# Side-chain swaps in a minibinder against peptide deformylase

The target is peptide deformylase from Mycoplasma.

Target sequence: MNFKITKIPKDNKILRKTLEKVDFPLSEEVKKAADWMINYIDKSQLPGFEDRAGVGIAANQIGVDKRMFYVNIPLGEDKENFKEFLINPEFIGMGTTPSAIEVGEGCLSVQESWPNTDGLVHRTFKVIVKGYSYIQGKEITITKTGYEAIVFQHEMDHINGGLFYDRIEQKKPWKVKEKEVLI

Starting binder sequence: MSRDMTKEELRIFRRFAQEYQELLGPMNEETVAANQDDPKYKEIIAGFSEEEREILARALEKYLNRDDPRI

Structure prediction before any mutation:
């Protein structure tokens, strides 16, 4: 199968859909899509990659209607990246402290020139996520805060048909909320 | 990413960006370049001190030319 990154507005239907659960045992089609997603994000972070690097990708960003996403999150100098591929992920806990990346967000499926995409994307500082790990081959539960929590929430939005600019307060796009933690 | 701008740069940038987006619309490399001679842009800039304008120049350059990974 030949996958490519889906883009607004051309691929609005799949990018705005609540995706379907993945059935077990995993089909060869699901495995091929998952492997492609891992390889794409991992290669995007290597020197010489032709497009913008990514730290996460959801299946609908390659036109696949399945509730799964991959993250490969840099954690800073001298730290290994956090890598995980979750199938049928579900938040089982969320904190109440608001949080946002201080320079806003972007995603592979939205051009930087797209209107109303500059601003603080308001999320929560802490999440607890449960899902089947394609990498580990078993059900896992993960607790994350800060940047990593924001990445998980961004990818979870994708599988529910959400795009990051849905969470920007458009009347005051750069206004920091009370007690909001900027990352 | 956040290592590219100082706290002061971010504060000045957010103030500018809030005013810009209200009056001039989308803020990207092409539109900012096209609007630099617009009277509305000049009025926004007039609201910044000389020191703040130097900070803003660095912050805006960093923002418009960001190459940090997408999430």
């Amino acid at each position: 199968m030949n996958f490519k990154i889906t883009k607004i507005p051309k691929d609005n239907k799949i990018l705005r859909k609540t995706l379907e659960k993945v059935d077990f045992p995993l089909s060869e089609e699901v495995k091929k899509a998952a492997d492609w997603m891992i390889n794409y994000i991992d290669k995007s972070q290597l020197p010489g990659f032709e497009d913008r690097a990514g730290v996460g990708i959801a299946a609908n960003q390659i036109g696949v209607d399945k509730r799964m996403f991959y993250v490969n999150i840099p954690l800073g100098e001298d730290k290994e990246n956090f890598k995980e591929f979750l199938i049928n992920p579900e938040f089982i806990g969320m904190g109440t402290t608001p949080s946002a990346i201080e320079v806003g967000e972007g995603c592979l499926s939205v051009q930087e020139s797209w209107p109303n995409t500059d601003g603080l994307v308001h999320r929560t500082f802490k999440v607890i996520v449960k899902g089947y790990s394609y990498i580990q081959g078993k059900e896992i539960t993960i607790t994350k805060t800060g940047y990593e929590a924001i990445v998980f929430q961004h990818e979870m939005d994708h599988i529910n048909g959400g795009l990051f600019y849905d969470r920007i307060e458009q009347k005051k796009p750069w206004k920091v909320k009370e007690k909001e933690v900027l990352i | 990413m956040s290592r590219d701008m100082t706290k002061e740069e971010l504060r000045i940038f957010r103030r500018f960006a809030q005013e810009y987006q209200e009056l001039l619309g989308p803020m990207n490399e092409e539109t900012v370049a096209a609007n630099q001679d617009d009277p509305k842009y000049k009025e926004i800039i007039a609201g910044f001190s000389e020191e703040e304008r130097e900070i803003l120049a660095r912050a805006l350059e960093k923002y418009l030319n960001r190459d940090d990974p997408r999430i």

All structures and changes in binding described here are computed predictions, not measurements.

## L10K and R66L

What happens with L10K in the binder's first helix and R66L in its C-terminal tail?

Predicted affinity decreases sharply, so the starting design remains the baseline. There, binder Leu10 rests against target Glu102, and the backbone of binder Arg66 hydrogen-bonds to target Arg52. The candidate cannot be placed reliably on the target, leaving no new contacts to explain the loss.

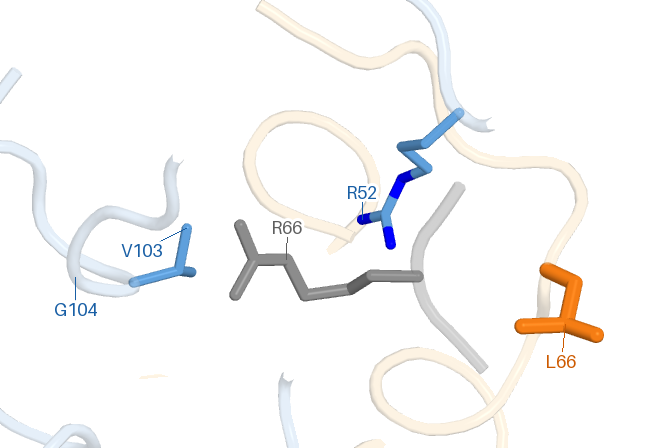
R66L overlaid on the earlier pose near target Arg52, Val103 and Gly104, with the old side chain gray, the new one orange and target residues blue. Each close-up shows one of several predicted models, with close polar atoms joined by dashes; a bond that most other predictions lack is treated as absent in the text.

## A17K and P26I

How does the binder fare with A17K in the first helix and P26I in the following loop?

The pair is expected to hurt badly and is dropped. Binder Ala17 lies against target Trp174, while binder Pro26 only grazes target Pro115. A long, charged lysine may fit poorly beside the tryptophan ring, but without a dependable model of the complex this is conjecture.

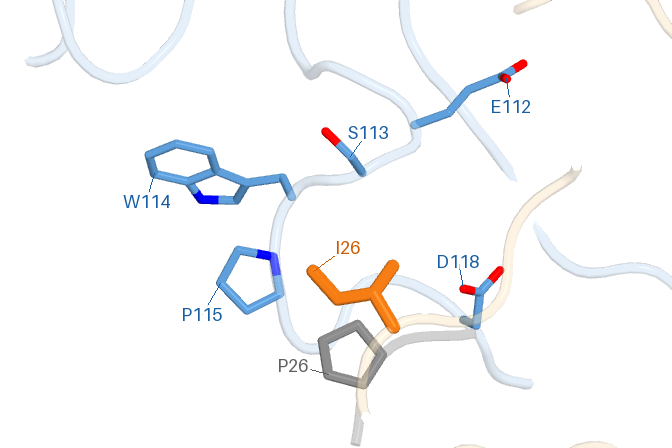
P26I beside target Glu112, Ser113, Trp114 and Pro115.

## Q18N and I71L

Do two conservative swaps, Q18N in the first helix and I71L at the C-terminus, make a difference?

They are predicted to boost binding, and this candidate becomes the baseline. The shorter Asn18 keeps the hydrogen bond to the backbone of target Trp174 and the contact with Lys172, and now leans on Trp174 instead of Pro173. Binder Leu71 occupies the same largely nonpolar pocket, lined by target Val55, Val151 and His154, touching Ile101 in place of Tyr147.

Elsewhere, binder Arg66 gains a salt bridge to target Asp118, while binder Asp68 loses one to target Arg52. A better fit at either swapped position could account for the gain.

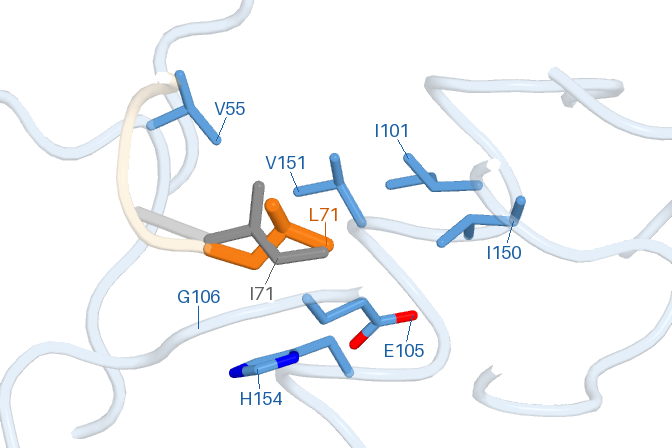
I71L among target Val55, Ile101, Val151 and His154.

## F13V and Y63E

What follows when F13V and Y63E replace aromatic rings in the first and fourth helices?

The candidate is a far poorer predicted binder and is set aside. In the baseline, binder Phe13 and Tyr63 both touch target Trp174, and the tyrosine hydrogen-bonds to target Asp118. No trustworthy arrangement emerges after the swaps. Plausibly the tryptophan loses its aromatic cover, and the new glutamate repels the aspartate.

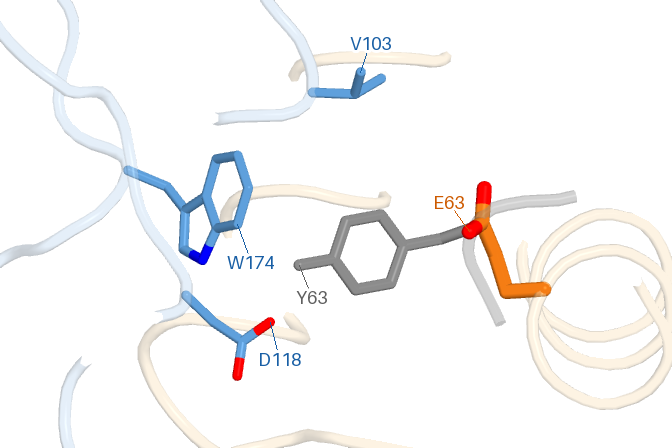
Y63E overlaid on the earlier pose, with target Val103, Asp118 and Trp174.

## L10F and R70L

What is the effect of L10F in the first helix together with R70L in the tail?

Predicted affinity increases, and both swaps join the baseline. Binder Phe10 reaches target Val103 as well as Glu102. Binder Leu70 gives up a salt bridge to target Glu112 but keeps the backbone hydrogen bonds to Ala53 and Val55 and still nestles against Cys107 and Leu108.

Leucine also removes a positive charge beside target Arg52, which may relieve repulsion. Meanwhile, binder Arg66 takes over the bridge to target Glu112, and binder Arg14 forms one with target Glu102. Neither swap can be credited alone.

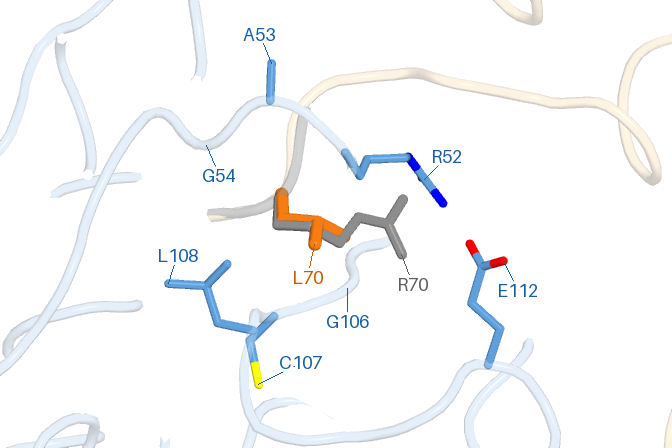
R70L with target Arg52, Cys107, Leu108 and Glu112.

## S2T and D68N

How do S2T near the N-terminus and D68N in the tail play out?

They are predicted to diminish binding greatly, so the baseline stands. Binder Thr2 loses serine's contact with target Val103. Binder Asn68 adds contacts with target Gly104 and Glu105, including a hydrogen bond. The cost may lie farther away: binder Arg14 loses its salt bridge, and binder Gln21 abandons its hydrogen bonds to target Asp118 and Trp174 for one to Gln170.

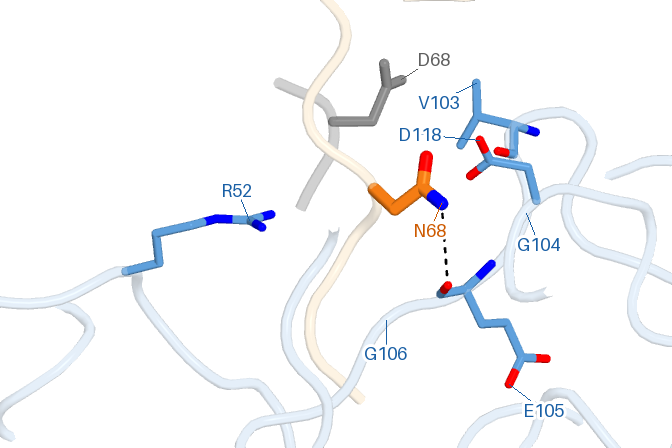
D68N, with the old binder overlaid on the new pose, near target Arg52, Gly104 and Glu105.

## D68Y and L71K

What if the tail takes D68Y and L71K?

Predicted affinity decreases steeply, and neither swap is kept. Binder Asp68 had bonded to target Arg52 through its backbone, and binder Leu71 had sat among target Val55, Ile101, Ile150 and Val151. Burying a lysine's charge among such nonpolar groups is probably costly, though the candidate's placement is too uncertain to confirm this or to clear the tyrosine.

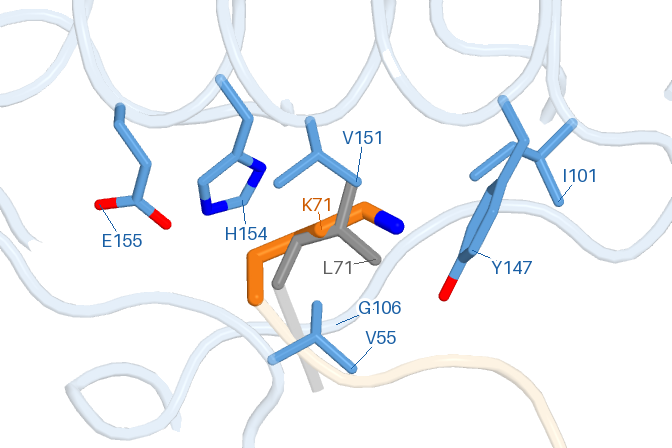
L71K among target Val55, Ile101, Val151, His154 and Glu155.

## P69A and L70F

Does the tail respond to the neighboring swaps P69A and L70F?

Predicted binding is essentially unchanged, and the baseline is retained. Binder Ala69 touches target Ala53 and Gly54, where proline touched Val55. Binder Phe70 preserves leucine's contacts and backbone hydrogen bonds and also reaches target Glu112. The site appears to have room for a ring without clearly rewarding it.

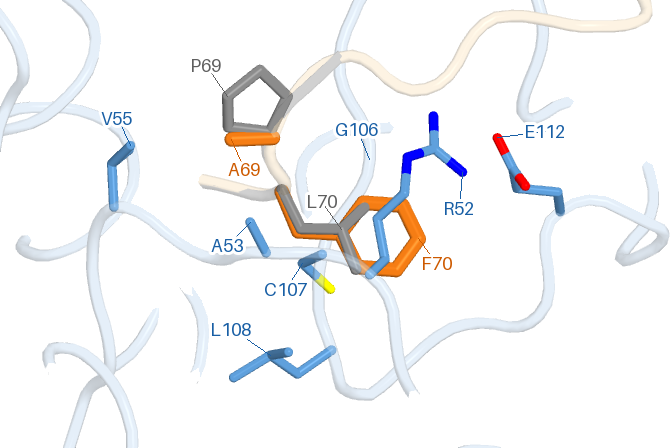
L70F and P69A with target Arg52, Ala53, Val55, Leu108 and Glu112.

## A17L and Q21K

What comes of A17L and Q21K, one turn apart on the first helix?

This is a much poorer predicted binder, and it goes no further. Binder Leu17 still touches target Trp174, as alanine did. Binder Lys21, however, loses glutamine's hydrogen bonds to target Trp174 and the Asp118 backbone, turning toward Asn116, Gln170 and Pro173. An amide can both donate and accept hydrogen bonds, whereas lysine only donates. That may explain the loss, although leucine's bulk could contribute.

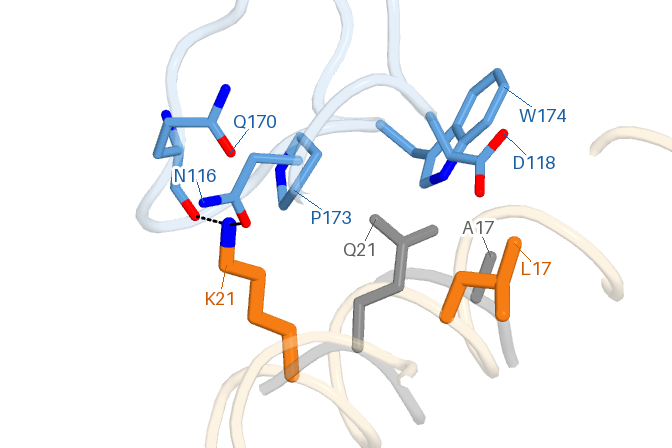
Q21K and A17L near target Asn116, Asp118, Gln170 and Trp174.

## F13L and R14H

Where do F13L and R14H, both in the first helix, leave the design?

They are expected to hurt binding severely and are discarded. Binder Leu13 does not hold the contact that phenylalanine made with target Trp174. Binder His14 still touches that tryptophan, but loses target Val176 and replaces the Glu102 salt bridge with a hydrogen bond to its backbone. Binder Arg66 also loses its salt bridges. The smaller side chains seem to lack the necessary reach, and histidine is usually uncharged.

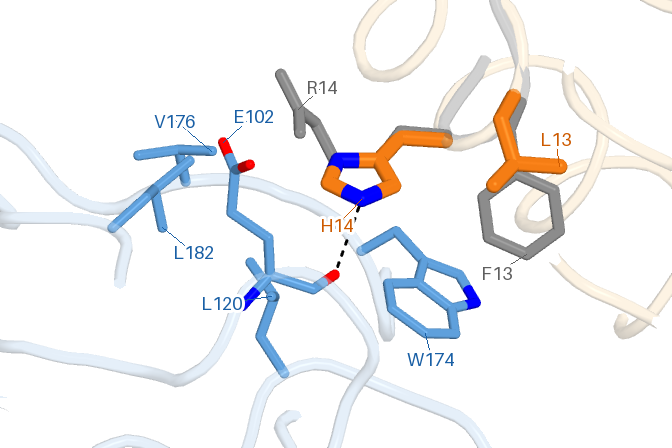
R14H and F13L with target Glu102, Trp174 and Val176.

## R14L and M27Y

What about R14L in the first helix with M27Y in the loop beyond it?

A large decrease in predicted affinity leaves the baseline in place. Binder Leu14 stays against target Trp174 but cannot form a salt bridge with Glu102 and no longer reaches Val176. Binder Tyr27 makes a backbone hydrogen bond to target Trp174, which methionine only brushed, while binder Gln21 loses its original hydrogen bonds. Either the missing charge or the rearranged glutamine could be responsible.

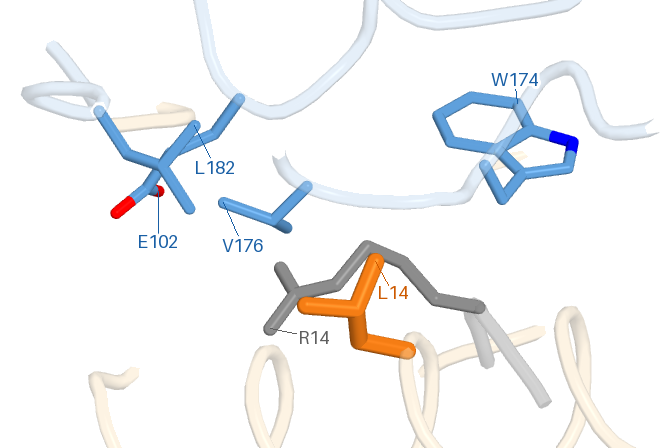
R14L with target Glu102, Trp174, Val176 and Leu182.

## L70F and L71F

What happens when L70F and L71F end the chain in two aromatic rings?

Predicted affinity holds about level, so the baseline keeps its leucines. Binder Phe70 again adds a contact with target Glu112. Binder Phe71 retains the pocket contacts, reaches target Tyr147 and hydrogen-bonds through its backbone to His154. Both sites seem to tolerate larger nonpolar groups, but extra contacts need not mean stronger predicted binding.

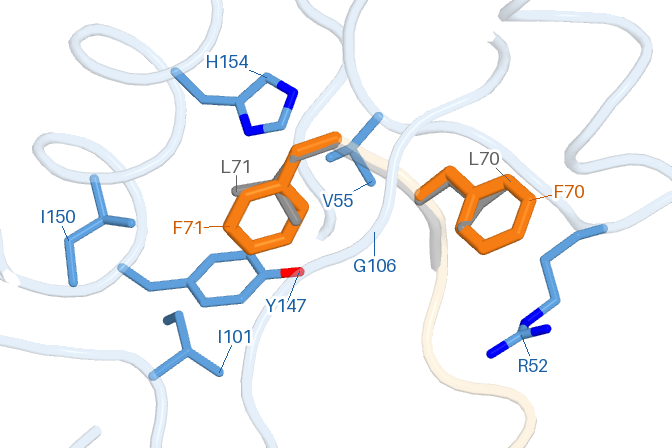
L71F and L70F with target Arg52, Val55, Ile101, Tyr147 and His154.

## F10A and F13E

How does the first helix take F10A and F13E?

The swaps are predicted to diminish binding heavily and are not adopted. Binder Phe10 had covered target Glu102 and Val103, and binder Phe13 had met target Trp174. The candidate finds no convincing position on the target. Alanine offers little surface and glutamate prefers water, so lost nonpolar packing is a reasonable guess.

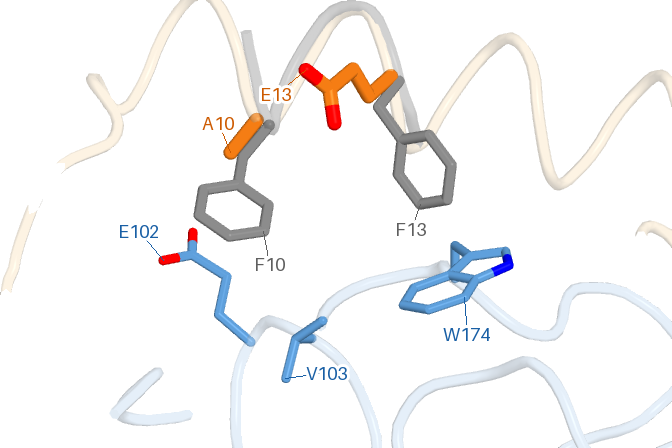
F10A and F13E overlaid on the earlier pose, with target Glu102, Val103 and Trp174.

## R66L and L70I

What do R66L and L70I do in the tail?

They are expected to hurt, though less drastically than the preceding pair, and the baseline stays. Binder Ile70 makes the same contacts as leucine. Binder Leu66 touches target Val103 but forfeits arginine's salt bridges to Glu112 and Asp118. Those lost charge pairs are the likelier cause, although isoleucine's different branching cannot be excluded.

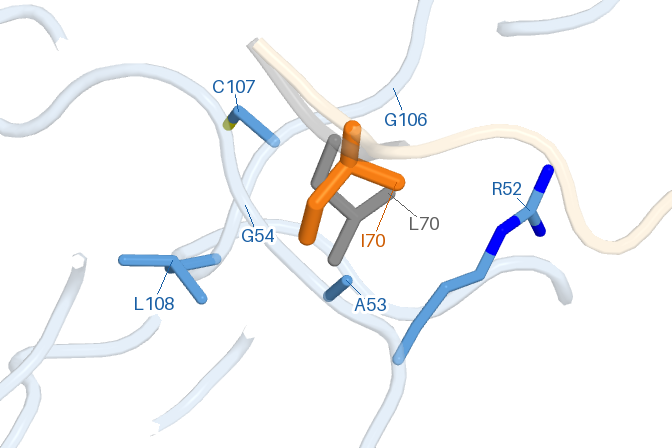
L70I with target Arg52, Gly106, Cys107 and Leu108.

## P26Q and M27I

What results from P26Q and M27I in the loop after the first helix?

The candidate is a better predicted binder and becomes the baseline. Binder Pro26 had no lasting contact, whereas Gln26 hydrogen-bonds to the backbone of target Glu112, Ser113 and Trp114. Binder Ile27 settles against target Asp118, which methionine only skimmed. A flexible amide suits exposed backbone and may give this loop its own anchor, but the two swaps' contributions cannot be separated.

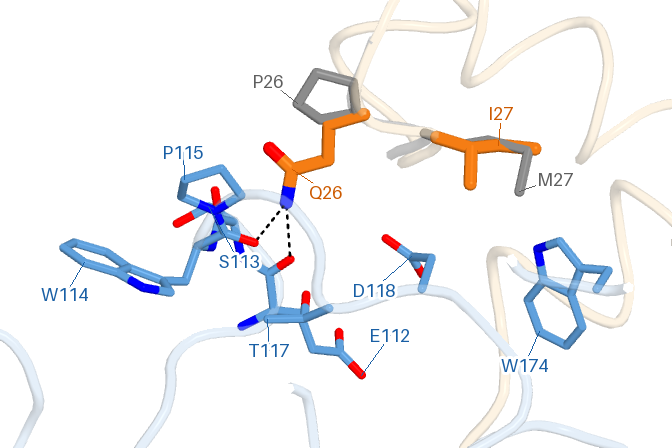
P26Q and M27I with target Glu112, Ser113, Trp114 and Asp118.

## F10L and N18F

How does the design fare with F10L and N18F in the first helix?

Predicted affinity decreases greatly, and both swaps are left behind. Binder Leu10 keeps target Glu102 but loses Val103. Binder Phe18 still touches target Lys172, yet loses contact with Trp174, and its ring cannot replace the hydrogen bond to that residue's backbone. Because leucine at position 10 served in earlier baselines, the missing amide is a plausible main cause, though it is not tested alone.

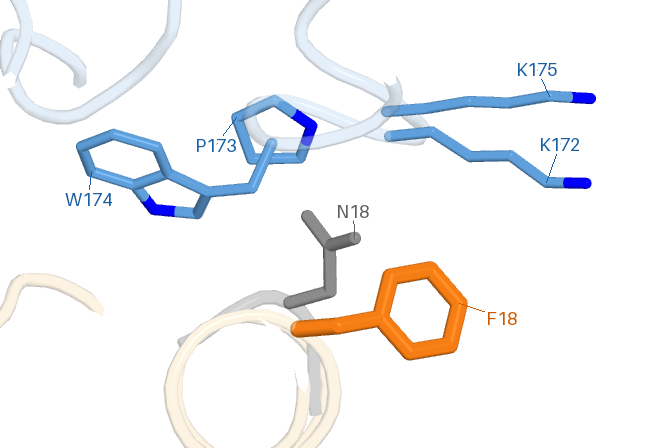
N18F beside target Lys172, Pro173, Trp174 and Lys175.

## The resulting design

The best design carries Q18N, I71L, L10F, R70L, P26Q and M27I. It is a far better predicted binder than the starting design, and its interface is modelled with confidence.

Final binder sequence: MSRDMTKEEFRIFRRFANEYQELLGQINEETVAANQDDPKYKEIIAGFSEEEREILARALEKYLNRDDPLL

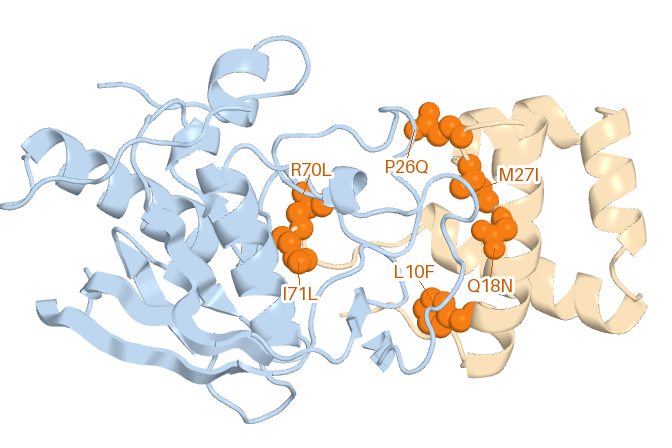
The whole final complex, with the target pale blue, the binder pale orange and side chains that differ from the start as orange spheres.

## What does this target want from a binder?

Since the swaps come in pairs, preferences at single positions are inferences. The predictions favor a tail that ends in nonpolar residues and pairs its backbone with target Ala53, Val55 and Gly106. Leucine suits binder positions 70 and 71, and phenylalanine does about as well.

Around target Trp174, they favor aromatic binder residues at 13 and 63, a small alanine at 17, and hydrogen-bonding amides at 18 and 21. Binder Phe10 adds packing on target Glu102 and Val103. Arginines at binder positions 14 and 66 pair with the target's acidic Glu102, Glu112 and Asp118, while binder Gln26 and Ile27 engage the target loop running from Glu112 to Asp118.

The predictions disfavor candidates that put charge at binder positions 10, 13, 17, 63 or 71, strip the rings beside target Trp174, or give up those amides and salt bridges, even when new contacts appear in exchange.